# Mutating a nanobody against an SCP2 domain

Our target is an SCP2 domain-containing protein from Alphaproteobacteria, possibly just one domain of it. The site combines a largely hydrophobic helical surface with neighbouring strands and a loop.

Target sequence: MPSTEILDALNADPSVQRRLRFANCVFRIETGGDCWLLALQGGKVAPAPADAAADVTIRIAPEAWAAFQQPVPPPGCHDIYAMAETGRADVSGDFLTLFRYSYVLKDILQQLATGRMFG

Our starting binder, a 125-residue nanobody: DVQLVESGGGLVQPGGSLRLSCAASGRTSNIFLIGWFRQAPGKAREFVVAINFRGRIYDAVSLEGRFTISRDNAKNTVYLQINSLRPEDTAVYYCASSLRWLSESDDFVKRMDYWGQGTLVTVSS

The predicted pose of the binder on its target:
Amino acid sequence: MPSTEILDALNADPSVQRRLRFANCVFRIETGGDCWLLALQGGKVAPAPADAAADVTIRIAPEAWAAFQQPVPPPGCHDIYAMAETGRADVSGDFLTLFRYSYVLKDILQQLATGRMFG
Amino acid sequence: DVQLVESGGGLVQPGGSLRLSCAASGRTSNIFLIGWFRQAPGKAREFVVAINFRGRIYDAVSLEGRFTISRDNAKNTVYLQINSLRPEDTAVYYCASSLRWLSESDDFVKRMDYWGQGTLVTVSS
Repeated sequence: MPSTEILDALNADPSVQRRLRFANCVFRIETGGDCWLLALQGGKVAPAPADAAADVTIRIAPEAWAAFQQPVPPPGCHDIYAMAETGRADVSGDFLTLFRYSYVLKDILQQLATGRMFG
Repeated sequence: DVQLVESGGGLVQPGGSLRLSCAASGRTSNIFLIGWFRQAPGKAREFVVAINFRGRIYDAVSLEGRFTISRDNAKNTVYLQINSLRPEDTAVYYCASSLRWLSESDDFVKRMDYWGQGTLVTVSS
């Protein structure tokens, strides 16, 4: 589970608030043995209940996850679509939900993975 | 659950053309890839051509571009246009779909989740 401190910083970001204002979905993110259930709703990111059904599931290979976390990720590991198209991530679920939130999700995952905080 | 229904097979002469249809129903927003496969008598089922949810097309290099896929999203239908038909194209043609985002390195025959019942194309000698 991502730390409460990182989630609070993420949810204080006006860009995240705007881009998630009308969201109501759950993403399941699997990385190197970890599993995050992220609820995107009402302008916020929060942990979903452990038994929540995911609208989209993304399973990222450990090497791709490590590369994605670099300050400037290499081509093929720089976003969810690139990882999926090169076989570095396995994606399933509702592709309309994926389309709607894929690049705000990229920003969210980079924040959660790097732990960067402003200030 | 997804259902796939093929139509349009039949008997054609060499050098002719044929258009197959595959109507998808059910949870179609979960379909990341849909495409065409074929199985000639006594042969393994083989990949022909597919289109993913973003519009990217994958085709079997050995088929020399004679097989074209197109999609009508309003009807949840994909089409296979087969041109310059040859006797070796005689096969049962199957529509199939994957609920996962596949890459070019995937074995598409092994990665399909739903299969239609097939439609027979016979190219006369």

Every structure and binding outcome here is computed, and nothing is measured. Numbering runs sequentially along each chain, without an antibody scheme.

The target's helices contribute Y81, A84, E85, F95, L96, L98 and F99. Its strands supply R59, D90, V91 and S92, and its loop G93 and D94. The binder meets them with S29, N30 and F32 in CDR1, F53 and R54 in CDR2, and R100, W101 and S103 in CDR3. Each variant is built on, and compared with, the best design so far, which we call the template.

## S29V and F32R

Consider S29V with F32R, which is predicted to worsen binding greatly. In the template, S29 hydrogen-bonds to target D94, while F32 rests against target V91, S92, G93 and F95. The variant has no reliable pose, so we can only infer why: valine lacks the hydroxyl, and arginine brings charge to a partly hydrophobic patch. We keep the template.

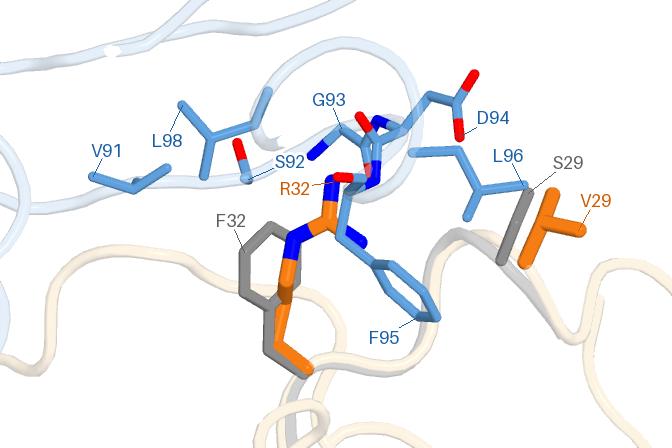
S29V and F32R, overlaid on the template's pose near target V91, D94 and F95, with old side chains gray, new ones orange and target residues blue. Here and below, any dashes link polar atoms that lie close in one sampled model; the description keeps to bonds found in a majority of the models.

## R54L and S105N

With R54L and S105N, predicted target engagement improves. Binder position 54 gives up a salt bridge to target E85 but still lies against target Y81 and F99, aromatic neighbours that plausibly suit leucine. Binder F53 loses its contact with target L98. Position 105, in CDR3, makes no steady contact before or after, so leucine is the likelier contributor, though it is not tested alone. Both mutations enter the template.

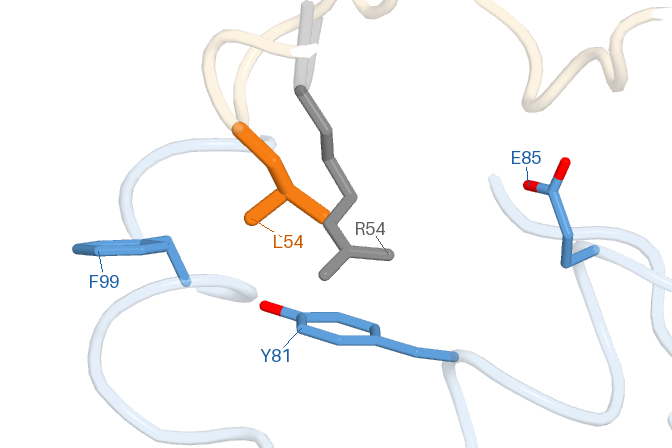
R54L beside target Y81, E85 and F99.

## S29T and R100Y

For S29T with R100Y, the computed verdict is strongly destabilizing for binding. Besides its bond to D94, binder S29 touches target L96 and shares a backbone hydrogen bond with target F95. Binder R100 sits near the target's positive R59. Removing that repulsion sounds attractive, yet the variant cannot be placed confidently, and these contacts do not explain why. Neither mutation is kept.

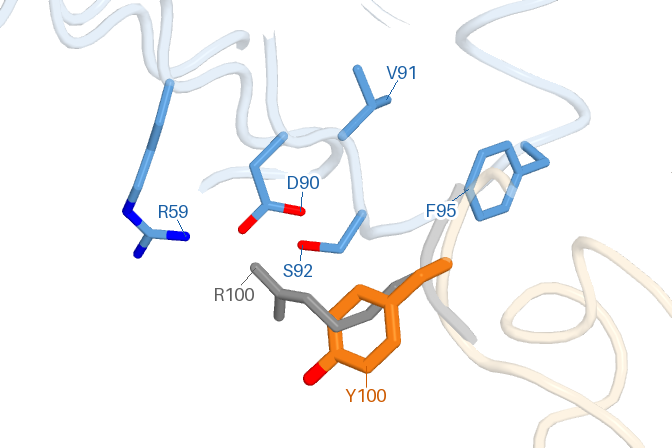
R100Y, overlaid on the template's pose near target R59 and D90.

## F32M and R56I

If the binder undergoes F32M and R56I, we expect its complex to form far less readily. In this template, F32 touches target F95, and R56 in CDR2 forms a salt bridge with target E85. No dependable pose emerges. Losing the ring, the charge pair or both could be responsible, and the template stands.

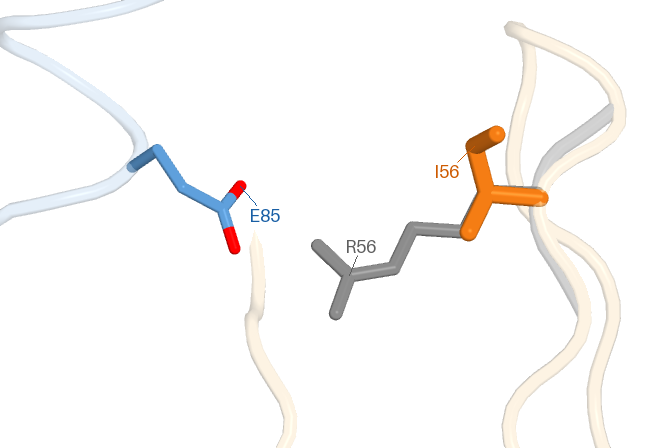
R56I, overlaid on the template's pose near target E85.

## F32M and L54R

For this binder, F32M with L54R severely hinders predicted binding. Here we have a pose to inspect. M32 touches target S92, G93 and F95. R54 regains the salt bridge to target E85 and keeps Y81 but loses F99, while binder F53 trades target Y81 for L98. Extra contacts, then, need not mean a better design; the fit of the hydrophobic side chains may matter more. We discard the pair.

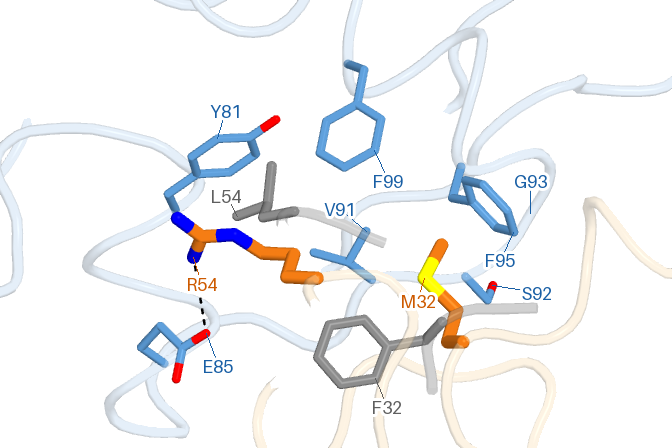
F32M and L54R among target Y81, E85, F95 and F99.

## W101Y and S103I

Now take W101Y with S103I, which makes modelled binding much worse. Binder W101 spans target Y81, A84, V91 and F95, hydrogen-bonds to E85, and pairs its backbone with that of V91. Binder S103 also touches E85. The variant finds no convincing placement. Tyrosine may be too small to replace the indole, and isoleucine may sit poorly beside a carboxylate. The template is unchanged.

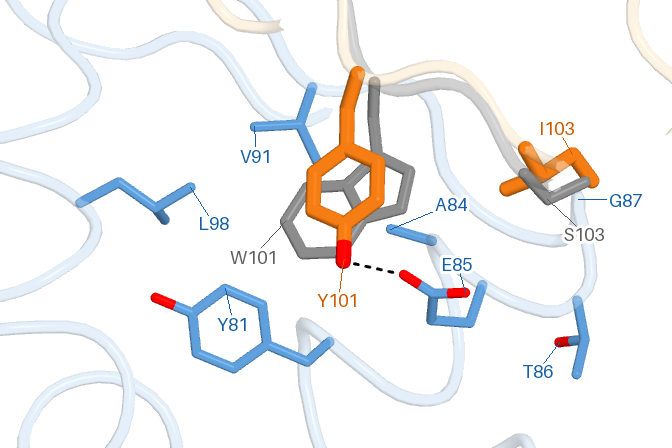
W101Y and S103I near target Y81, A84, E85 and V91.

## S29T and S103T

The predicted effect of S29T with S103T is improved engagement. T29 keeps the hydrogen bonds to target D94 and F95 and the contact with L96, and now also packs against F95. T103 stays against target E85. Nearby, binder F32 gains target V91, S92 and L98, while binder F53 loses target Y81.

Threonine retains serine's hydroxyl and adds a methyl group, which may tighten packing without sacrificing polar bonds. We cannot divide the credit, and both mutations enter the template. This also casts suspicion on R100Y in its earlier pairing with S29T.

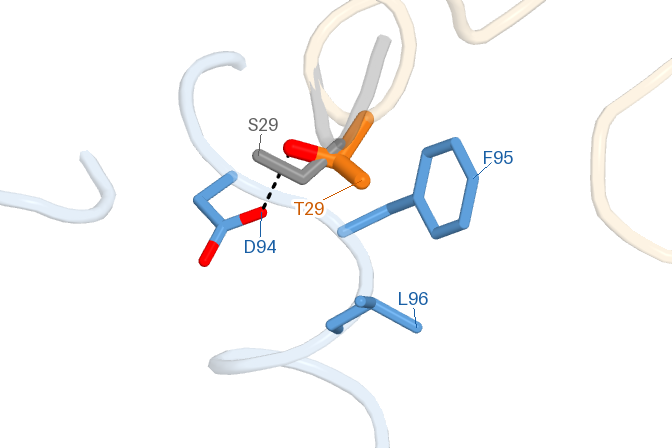
S29T beside target D94, F95 and L96.

## R56L and R100W

The change to R56L and R100W is computed to destabilize binding sharply. Both arginines form salt bridges in the template, R56 with target E85 and R100 with target D90. Hydrophobic replacements can supply neither, which may be why no trustworthy pose appears. We keep the arginines.

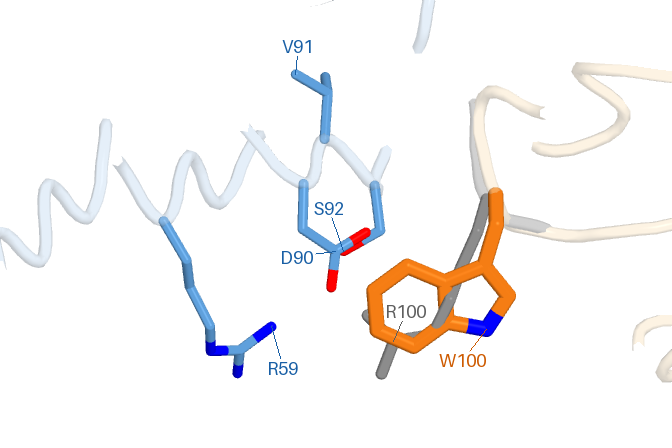
R100W, overlaid on the template's pose near target R59, D90 and S92.

## N30F and I31V

Give the binder N30F and I31V, and its complex is predicted to form about as readily. N30 touches target G93, and F30 reaches D94 as well. Position 31, also in CDR1, only grazes target F95 with either side chain, and binder F53 loses target L98. This stretch seems to accommodate a ring without profiting from it, so the template stays.

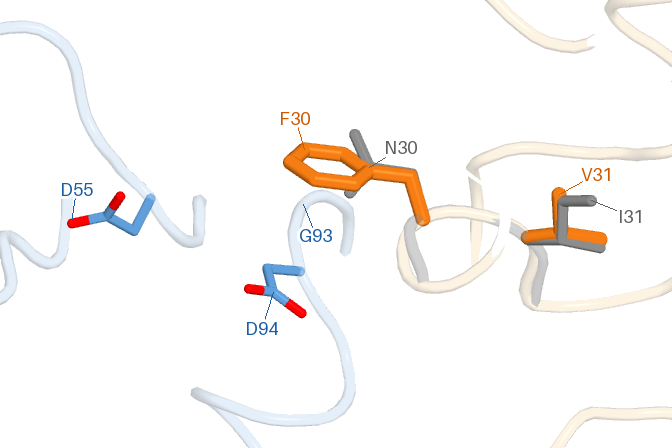
N30F and I31V near target D55, G93 and D94.

## I31T and Y58Q

In this binder, I31T with Y58Q is expected to hinder binding greatly. Position 31 still just brushes target F95, and position 58 in CDR2 has no steady target contact either way. The losses appear elsewhere: binder F53 leaves target L98, and binder L54 leaves target Y81. Perhaps the mutated residues support the binding loops, but their direct contacts do not explain the drop. Neither mutation carries forward.

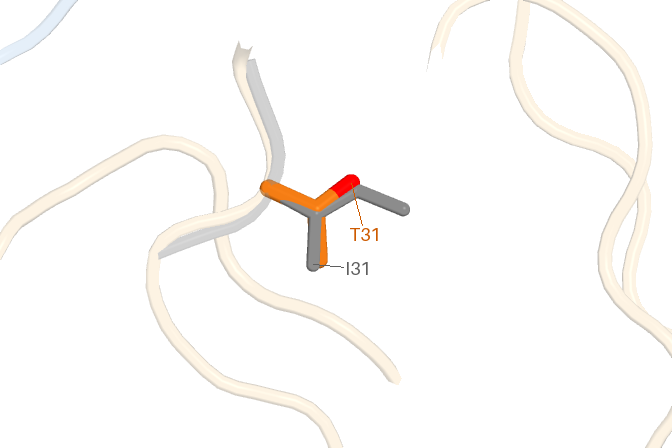
I31T, with no target residue close enough to be drawn.

## L54I and R100P

Consider next L54I with R100P, which leaves predicted binding far worse. Binder L54 lies against target Y81 and F99, and R100 pairs with target D90; the variant's placement is uncertain. Proline removes the charge and constrains the backbone right beside binder W101, while isoleucine branches differently from leucine. Either could interfere, and we retain the template.

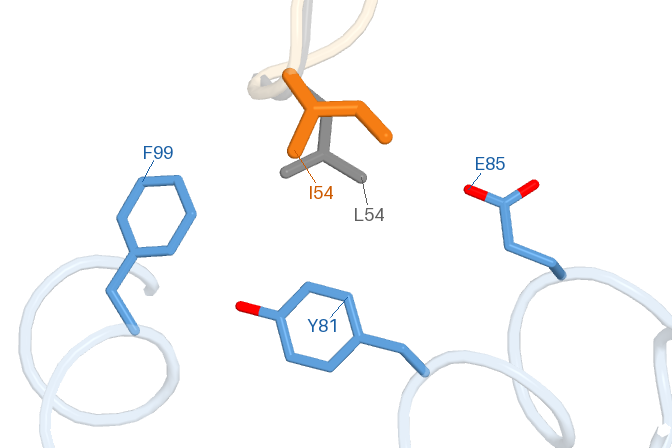
L54I, overlaid on the template's pose near target Y81, E85 and F99.

## F32L and R100Y

With F32L and R100Y, modelled engagement is greatly reduced. The template's F32 contacts target V91, S92, F95 and L98. Leucine is hydrophobic too but lacks the broad, flat ring, and tyrosine cannot replace the salt bridge to target D90. Without a reliable pose, both explanations remain inferences. The template holds.

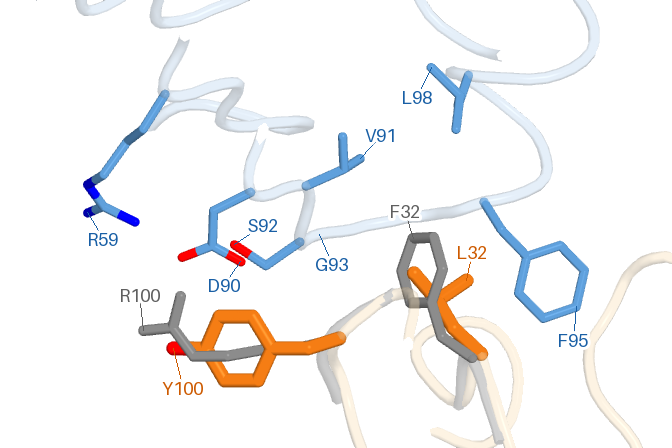
F32L and R100Y, overlaid on the template's pose near target D90, V91, F95 and L98.

## N30E and R100Q

On N30E with R100Q, the predicted verdict is heavily destabilizing, with no well-defined complex. Binder N30 touches target G93, so glutamate there could bring negative charge close to target D94. Glutamine at 100 stays polar but loses the charge that pairs with target D90. We set both aside.

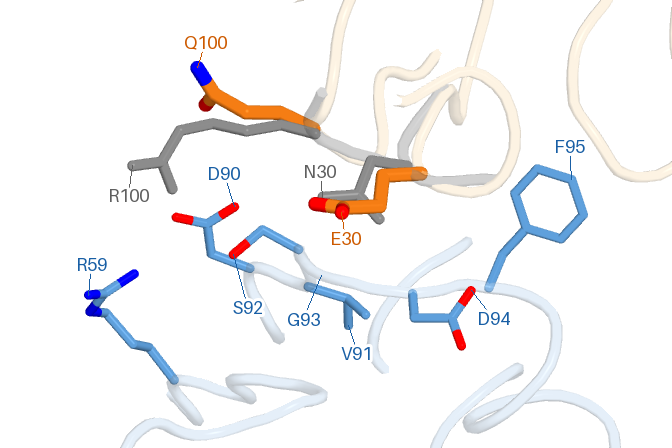
N30E and R100Q, overlaid on the template's pose near target R59, D90, G93 and D94.

## F32E and R100K

If we introduce F32E and R100K, the complex is expected to form much less readily, and no credible pose results. Glutamate would put a charge where the binder's ring meets target V91, F95 and L98, which is probably costly. Lysine could in principle still pair with target D90, but this pairing cannot tell us whether it does. The template remains.

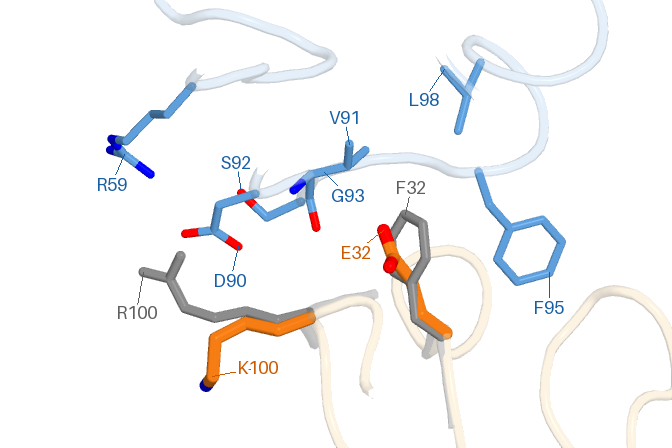
F32E and R100K, overlaid on the template's pose near target D90, V91 and F95.

## F32M and N52Y

For our nanobody, F32M with N52Y badly hinders computed binding, leaving the pose unresolved. Flexible methionine may fill the space by target F95 and L98 less well than a ring. Binder N52, in CDR2, has no steady target contact, though a tyrosine there might crowd its own loop. We adopt neither.

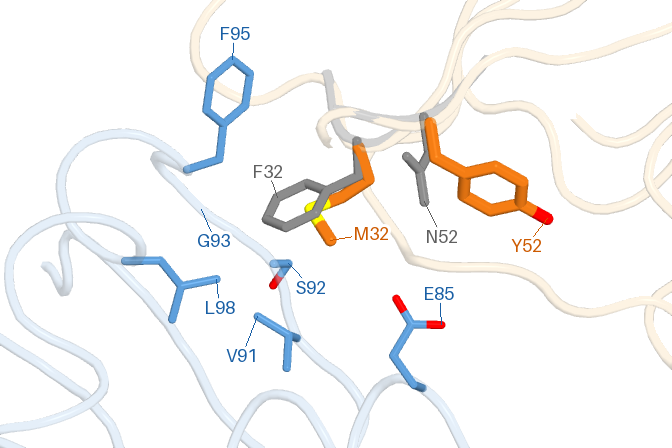
F32M and N52Y, overlaid on the template's pose near target E85, V91, F95 and L98.

## F32M and L54F

Take F32M with L54F, which is predicted to weaken binding greatly. Phenylalanine might seem a natural partner for target Y81 and F99, which L54 touches, but the variant has no dependable placement. Every variant containing F32M has fared much worse, so we cannot judge F54 separately. We stay with the template.

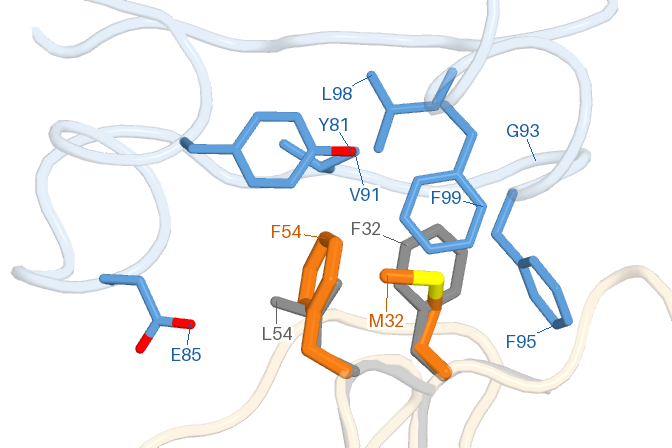
F32M and L54F, overlaid on the template's pose near target Y81, F95 and F99.

## L54K and W101F

The effect of L54K with W101F is a steep fall in predicted engagement, again without a secure pose. Lysine would bring charge against target Y81 and F99. Phenylalanine lacks the indole NH that can bond to target E85, and offers less surface to target Y81, A84, V91 and L98. Both may contribute, and neither is kept.

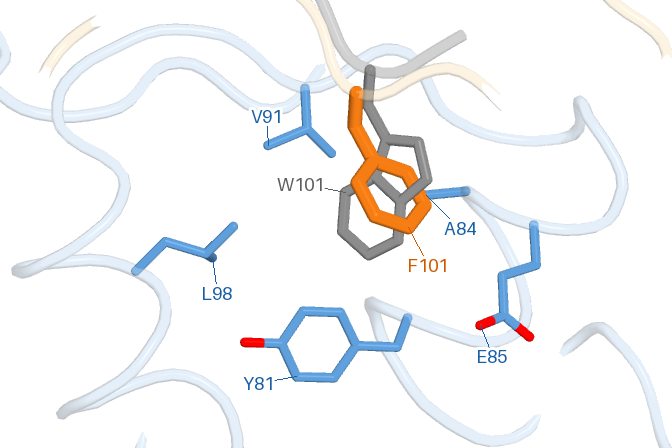
W101F among target Y81, A84, E85, V91 and L98.

## The design with S29T, R54L, S103T and S105N

Our best design carries these four mutations. It is predicted to bind better than the starting nanobody, and its interface is modelled with confidence.

Final sequence: DVQLVESGGGLVQPGGSLRLSCAASGRTTNIFLIGWFRQAPGKAREFVVAINFLGRIYDAVSLEGRFTISRDNAKNTVYLQINSLRPEDTAVYYCASSLRWLTENDDFVKRMDYWGQGTLVTVSS

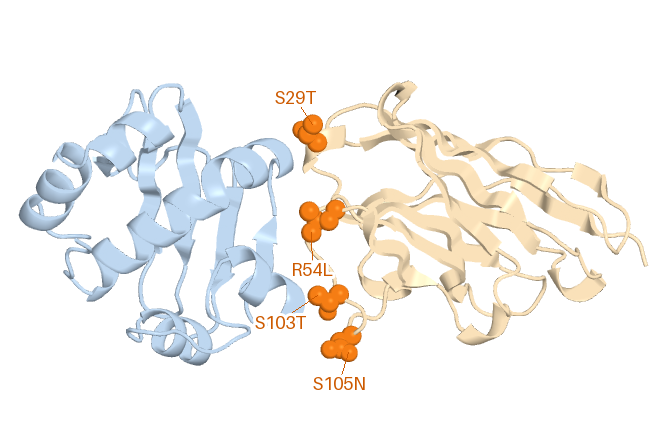
The whole final complex, with the target pale blue, the binder pale orange, and the side chains of S29T, R54L, S103T and S105N as orange spheres.

So what does this target want? Our mutations come in pairs, so preferences at single positions are inferences. The predictions favor an aromatic core on the binder: F32 against target V91, F95 and L98, and W101 across target Y81, A84 and V91, with a hydrogen bond to E85. Binder F53, never mutated here, covers target F95, L98 and F99, and leucine at 54 suits target Y81 and F99.

Around that core, they favor small hydroxyl-bearing side chains, with T29 bonding to target D94 and T103 beside target E85. They also favor keeping R56 and R100 opposite target E85 and D90, despite the nearby target R59. Binder position 30 appears to have room for a ring.

The predictions argue against shrinking or charging the binder's aromatic core, removing its salt-bridging arginines at 56 and 100, or placing an acid near target D94. They also suggest care with binder I31 and Y58, which may matter even with little direct contact.